Client: The target is a DUF7343 domain-containing protein: MKTYYAPGNGNGRENTAVVLKTLKPEERSIVNVLDAHGGTYLQKYITREAGLSRLKTHRMVAALSERGIVQVEKYGNTNQVKLAKWFHDGMHQP

The starting nanobody, numbered sequentially, is: QVQLVESGGGLVQAGGSLRLSCAASGITGKINMAAWYRQDPGKQRALVARIYGRTLTNYDDSVKGRFTISRDNAKNTVHLQMNSLKPEDTAVYYCNANLDFDDDDYWGQGTQVTVSS

The two are predicted to dock like this:
């Protein structure tokens, strides 16, 4: 069962903070690695820097994508992973 | 280029149902976020429902339990199932979306929903 979740319409920072509290520790590590690299990074490098197995990184990226927190596209033999604009803007608004 | 096209609006009696659809064309990516807004004459557009990714939804309190937003990943379409319609649901409904790897914000032209007593 997917949880109803009500991100706010006006303040992306508040929405991001609430969503961050719902993340598993491994999902949060992935988000933090992405943020440290300007919001976009290759999944193979995320695996290394988050300190996760390749399989766990794949599963966690998929779980984040299901909730629209990250966007994923194939890039050679790996994936390019990007924080969704609504989420990334909330992390960096003044 | 990128276009959002709404359909499924129309006239319906109170207590009835409509299913709105929003199709994205001119794209190669997938919808990341989609929303339905309504506009009453002389007012700003107001959020009705939003979906992030496949699963994370938000609804205006006035439509909770009656409306369901959903998406079809295979067709890049978004739907609003509108049940138990009331005369106060009468408005122009607009589709809004953001796409994967595209930072632009897209809007449809709107579709009229009219609920009669």
């Amino acid at each position: 069962m997917k949880t109803y979740y009500a991100p706010g319409n006006g303040n992306g920072r508040e929405n991001t903070a609430v969503v961050l509290k719902t993340l598993k520790p491994e999902e949060r590590s992935i988000v933090n690695v992405l943020d440290a690299h300007g919001g976009t990074y290759l999944q193979k490098y995320i695996t290394r820097e988050a300190g996760l197995s390749r399989l766990k990184t794949h599963r966690m990226v998929a779980a984040l994508s299901e909730r629209g927190i990250v966007q994923v596209e194939k890039y050679g033999n790996t994936n390019q992973v990007k924080l969704a604009k609504w989420f990334h803007d909330g992390m960096h608004q003044p | 280029q990128v276009q959002l096209v709404e359909s499924g609006g129309g006239l319906v009696q109170a207590g009835g149902s409509l299913r709105l659809s929003c199709a994205a064309s001119g794209i190669t990516g997938k919808i990341n976020m989609a929303a339905w807004y309504r506009q009453d004459p002389g007012k700003q557009r107001a959020l009705v429902a939003r979906i992030y990714g496949r699963t994370l939804t938000n609804y205006d309190d006035s439509v909770k339990g009656r409306f369901t937003i959903s998406r079809d990943n295979a067709k890049n379409t978004v739907h609003l199932q509108m049940n138990s319609l009331k005369p106060e649901d009468t408005a122009v409904y607009y589709c809004n979306a953001n796409l994967d790897f595209d930072d632009d914000d897209y809007w449809g032209q709107g579709t009229q929903v009219t609920v009669s007593s």

Consultant: All structures and binding effects here are computed, not measured.

Client: Binder G53 grazes target S65 through G68. Any binding penalty from G53R?

Consultant: Yes, a large predicted penalty. No reliable pose emerges, perhaps because arginine cannot fit where glycine does.

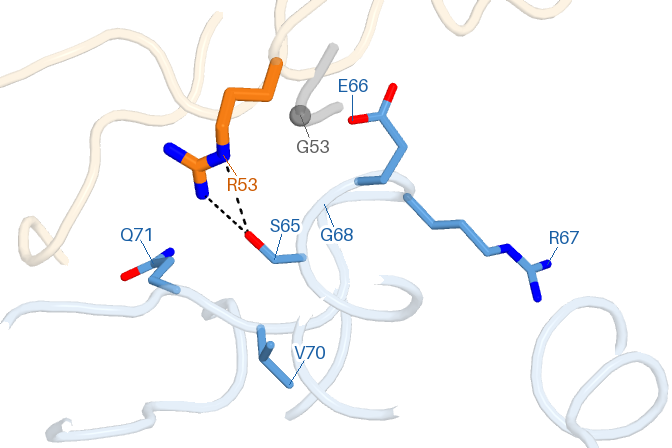
G53R near target S65 through G68, with the old residue gray, the new orange and the target blue. Dashes in these pictures mark polar contacts in a single prediction; the text counts only contacts that most of the models share.

Client: Binder N32 hydrogen-bonds to target G68 and Q71, while F101 lies across target Q71, V72, E73, Q80 and K82. Is this binder improved by N32L with F101Y?

Consultant: It appears not; predicted binding worsens sharply. The pose is uncertain, and either swap could be responsible.

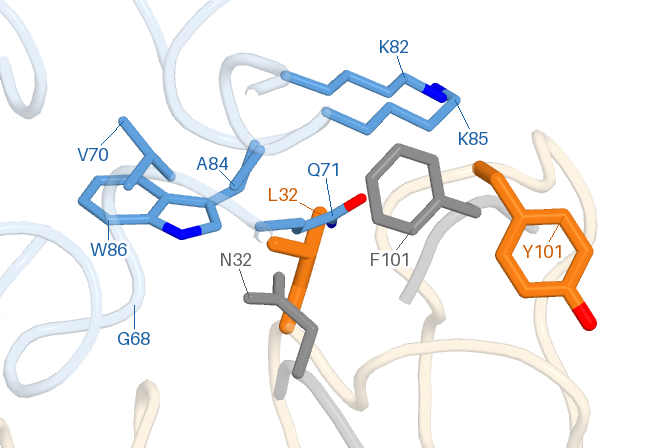
N32L and F101Y on the earlier pose, near target G68, Q71 and K82.

Client: Binder G53 skims target S65 through G68, and L56 rests against target W86. Rate G53F with L56Y.

Consultant: Very harmful, the predictions say. No convincing pose forms; crowding at 53 is plausible, though L56Y may contribute.

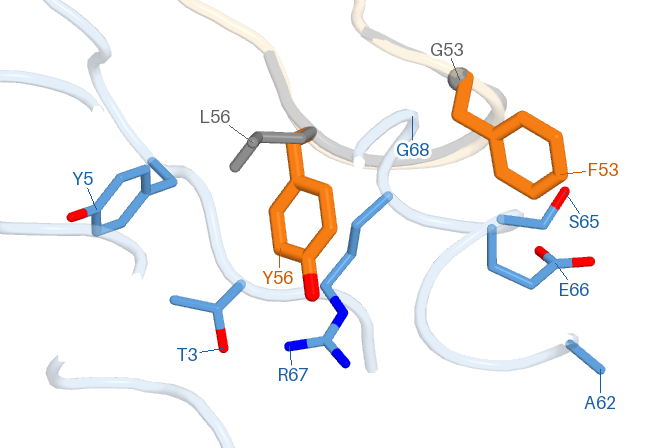
G53F and L56Y on the earlier pose, near target Y5, E66 and R67.

Client: Binder T55 hydrogen-bonds to the backbone of target E66, which G53 brushes. Does the G53K, T55Y variant outperform the baseline?

Consultant: No, it is predicted to underperform badly, with no settled pose. Every replacement of G53 so far shares that fate, suggesting little room there.

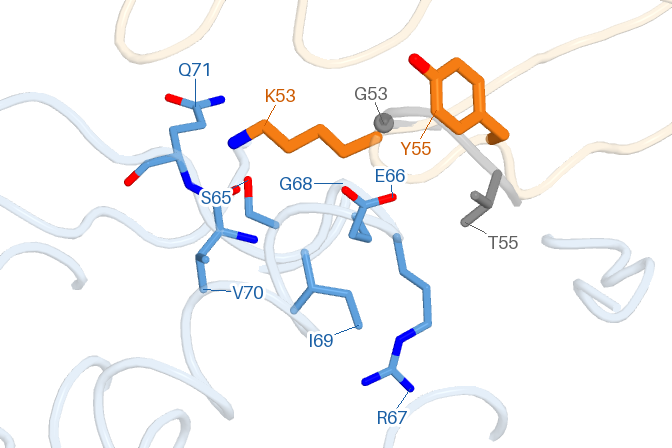
G53K and T55Y on the earlier pose, near target S65 through Q71.

Client: Binder F101 covers the target's strands around Q71 and K82. Any penalty from F101W?

Consultant: Yes, a heavy computed one. No dependable pose remains; the larger ring may overfill that patch.

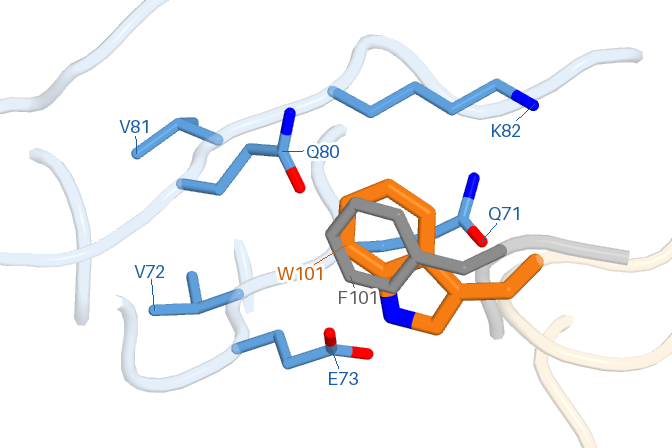
F101W beside target Q71, E73, Q80 and K82.

Client: Binder N32 bonds to target G68 and Q71, while Y59 has no lasting contact. Do N32Y and Y59K improve things?

Consultant: Apparently not; modelled binding is far worse. Without a trustworthy pose, disruption of N32's hydrogen bonds is only a guess.

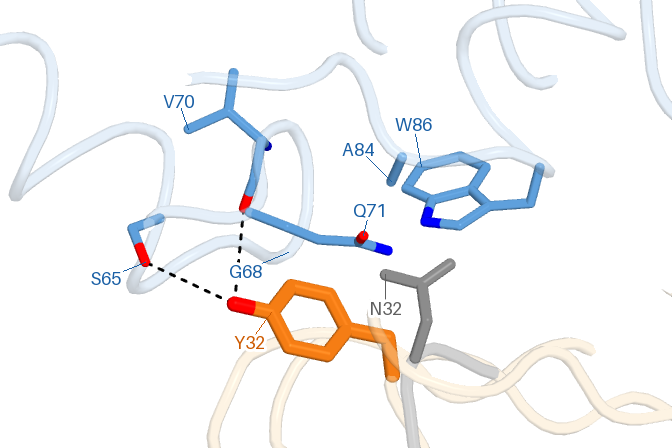
N32Y near target G68, Q71 and W86.

Client: Binder Y52 leans on target P7 and W86. Rate Y52F.

Consultant: Harmful, by prediction. The binder shifts, and F52 meets target N15 and W86. The hydroxyl seems useful, though the contacts don't show why.

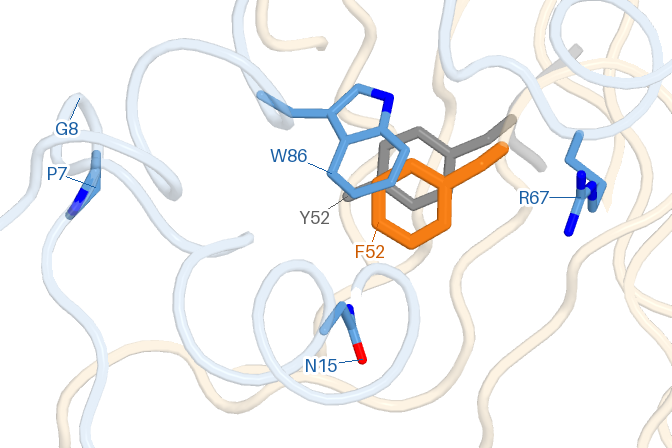
Y52F among target P7, N15 and W86.

Client: Binder R54 lies against target E66, forming a salt bridge and a backbone hydrogen bond. Is it correct that R54K outperforms the baseline?

Consultant: No, predicted performance is on par, so R54 stays. Lysine keeps both bonds in a shifted pose, so either positive side chain probably serves.

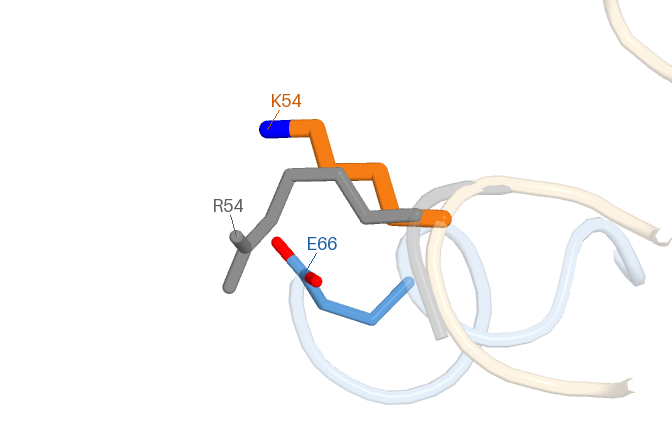
R54K beside target E66.

Client: Binder N58 brushes target Y4 through A6, and D100 touches target Q71. Any penalty from N58L with D100L?

Consultant: Yes, a predicted penalty. The pose becomes uncertain; one or both sites may prefer a polar residue.

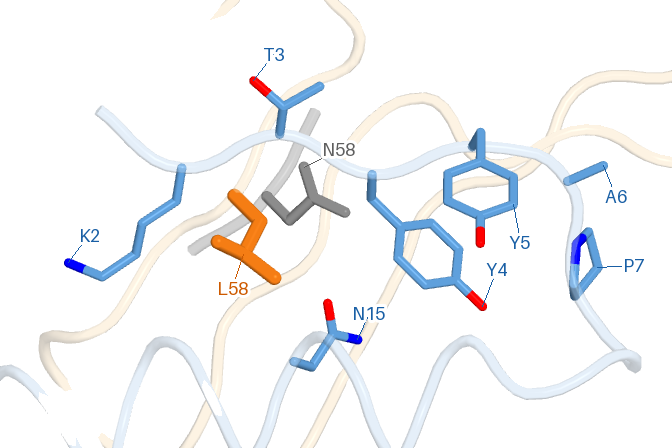
N58L near target Y4, Y5 and A6.

Client: Starting from those same contacts, is the binder improved by N58Q with D100S?

Consultant: It appears so in the predictions, and this becomes the baseline. The binder shifts: Q58 grazes target A6, N9, G10 and N15, S100 still touches target Q71, and N32 loses its hydrogen bonds. These contacts don't explain the gain.

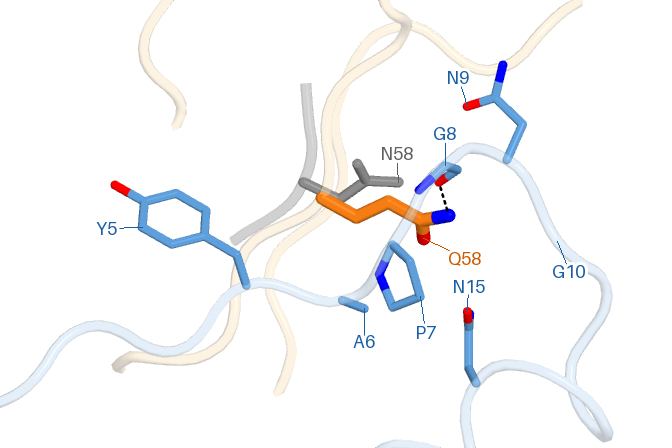
N58Q near target A6, N9, G10 and N15.

Client: Binder Y52 now hydrogen-bonds to target N15 and rests on W86. Rate Y52W.

Consultant: Expected to be harmful. Tryptophan touches both but lacks the hydrogen bond, which may account for the loss.

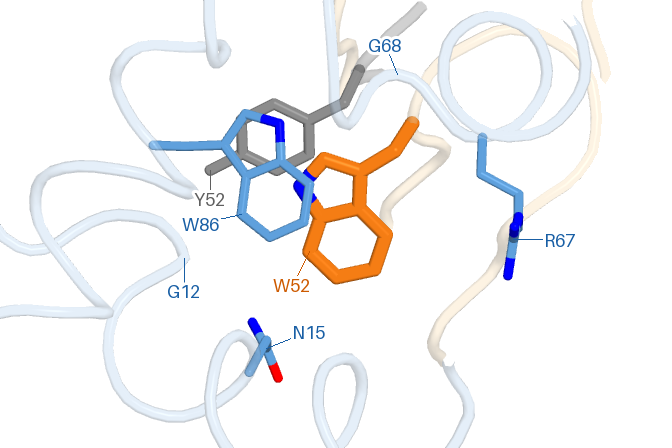
Y52W beside target N15 and W86.

Client: Binder Y52 has those same partners, and D104 has no steady one. Does the Y52S, D104R variant outperform the baseline?

Consultant: Yes, it is predicted to, and both swaps carry forward. In a shifted pose, S52 hydrogen-bonds to target R67's backbone and touches W86, while R104 grazes target K85. Binder N32 regains its bond to target G68, and M33 meets target W86. Small, polar serine may let the loops settle closer, but neither swap is tested alone.

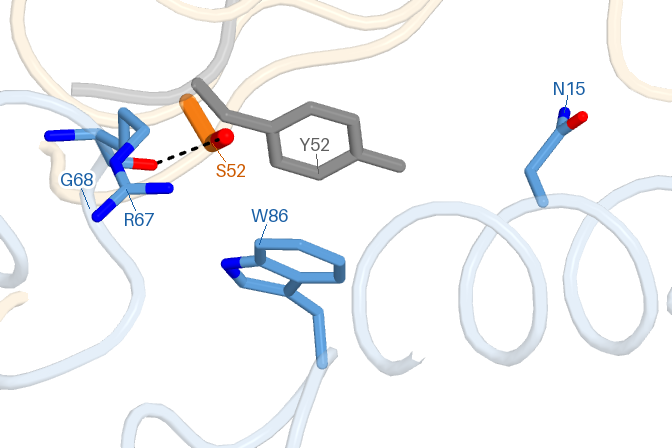
Y52S near target R67, G68 and W86.

Client: Binder R50 presses on target W86, and R104 skims target K85. Any penalty from R50N with R104Y?

Consultant: Yes, a steep predicted one. N50 bonds to target N15 and touches V18, Y104 meets target K85, and binder M33 and Y37 reach N15 too. But the shift breaks hydrogen bonds from N32 and R54 to the target backbone at G68 and E66, probably outweighing those gains.

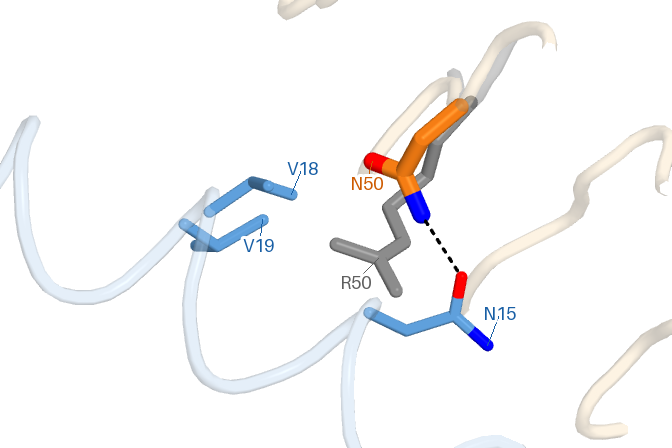
R50N near target N15, V18 and V19, with the old binder laid onto the new pose.

Client: Binder F101 spans target Q71, V72, E73 and K82. Is the binder improved by F101H?

Consultant: It appears not; computed binding worsens. Histidine keeps the backbone hydrogen bond to Q71 but touches only that residue. Its smaller, more polar ring presumably covers the strands poorly.

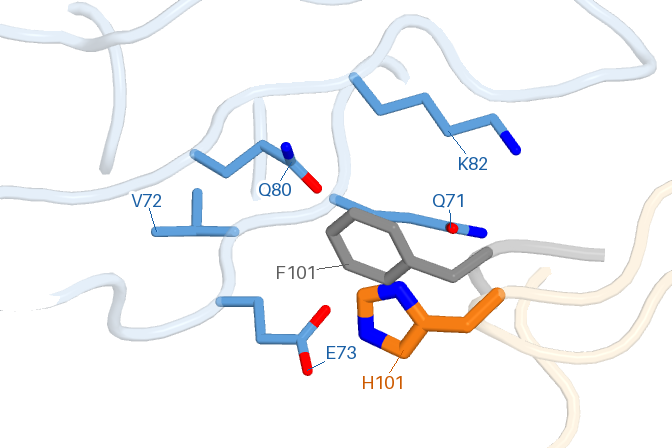
F101H beside target Q71, V72, E73 and K82.

Client: Binder D102 has only glancing contact with target Q71 and K85. Rate D102P.

Consultant: Very harmful, as modelled. No clear pose survives; proline's constrained backbone may distort the loop carrying F101.

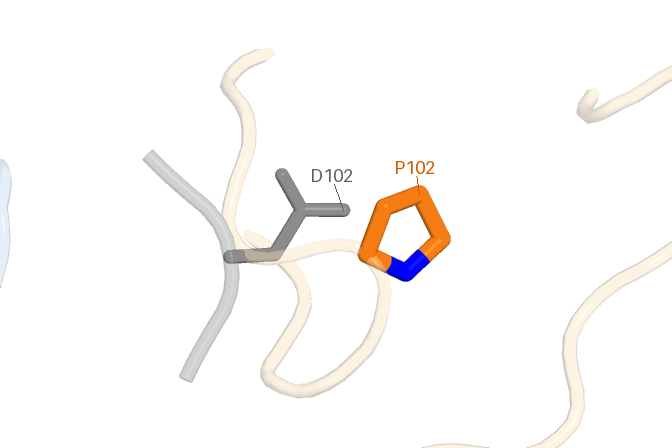
D102P on the earlier pose, with no target residue close enough to draw.

Client: Binder N98 touches target K85 and hydrogen-bonds to W86's backbone. Is it correct that N98Q beats the baseline?

Consultant: No, they are predicted to be on par, so N98 stays. Glutamine keeps those contacts and adds packing against W86, while binder D105 no longer sits near the like-charged target D89. Neither brings an evident benefit.

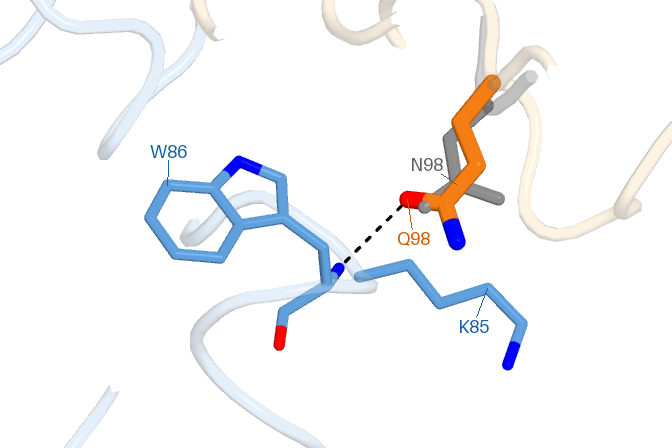
N98Q beside target K85 and W86.

Client: Binder T57 makes no consistent target contact. Any penalty from T57L?

Consultant: None; it's a predicted bonus, and the new baseline. As the pose adjusts, L57 nestles against target T3 and Y5 and forms a backbone hydrogen bond with Y4, which binder L56 now touches. Leucine's nonpolar bulk probably helps hold the target's N-terminal strand alongside CDR2.

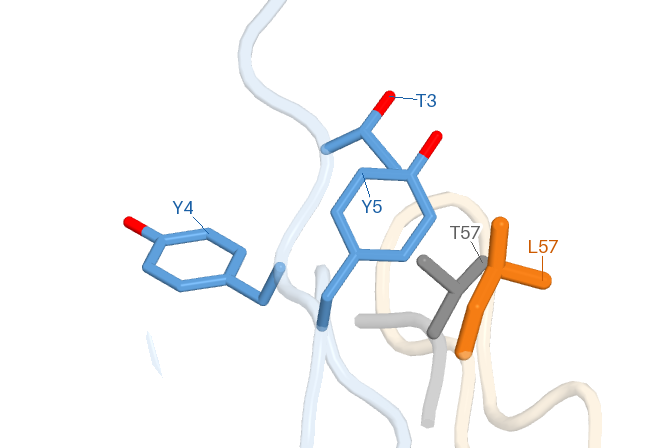
T57L beside target T3, Y4 and Y5.

Client: Binder Y59 now lies against target Y5 and pairs backbones with A6. Is this binder improved by Y59R?

Consultant: It appears not; predicted binding falls sharply. Arginine holds no steady contact, although binder R54 gains packing against target E66. The aromatic ring likely steadies the strand pairing.

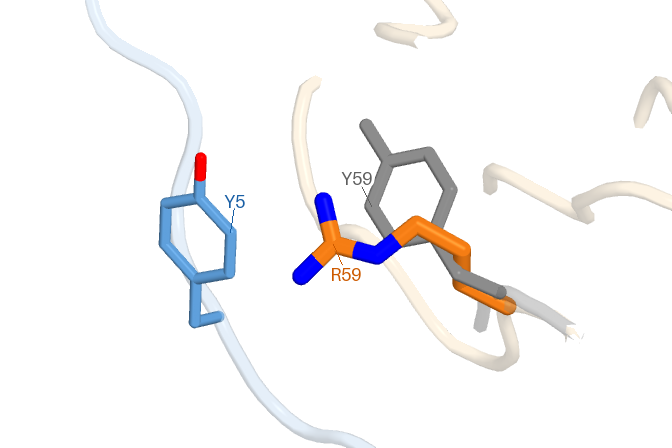
Y59R near target Y5, with the old binder laid onto the new pose.

Client: Which design is best overall?

Consultant: The one carrying Y52S, T57L, N58Q, D100S and D104R. It is predicted to bind far better than the start, with a confidently modelled interface.

Its sequence is: QVQLVESGGGLVQAGGSLRLSCAASGITGKINMAAWYRQDPGKQRALVARISGRTLLQYDDSVKGRFTISRDNAKNTVHLQMNSLKPEDTAVYYCNANLSFDDRDYWGQGTQVTVSS

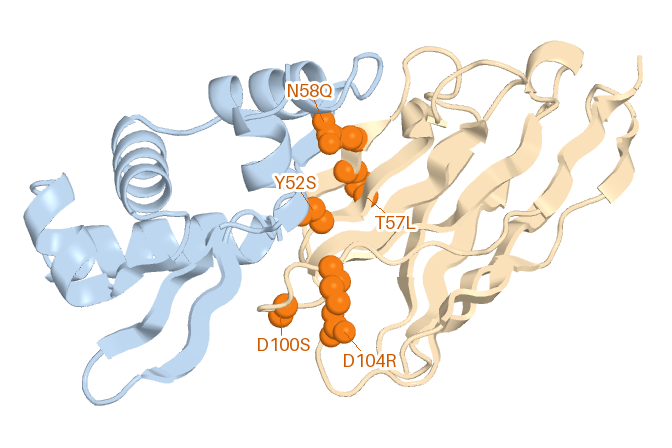
The final complex, with the target pale blue, the binder pale orange and side chains that differ from the start as orange spheres.

Client: What does this target want from a binder?

Consultant: The predictions favor backbone pairing with the target's N-terminal strand, supported by binder leucine 57 and tyrosine 59 against target Y5. Along target E66 to G68, they favor glycine at binder 53, a positive side chain at 54, and hydrogen bonds from N32, S52 and T55. Binder M33, R50, S52 and L56 surround target W86. Phenylalanine at 101 suits the strands around target Q71 better than tryptophan or histidine, and binder D103 forms a salt bridge with target K82 nearby.

Serine at 52 and 100, glutamine at 58 and arginine at 104 have support only from paired swaps. The predictions argue against bulk at 53, phenylalanine or tryptophan at 52, arginine at 59 and proline at 102, and against trading hydrogen bonds along the target's E66 to G68 backbone for contacts around N15 in the way the R50N, R104Y variant does.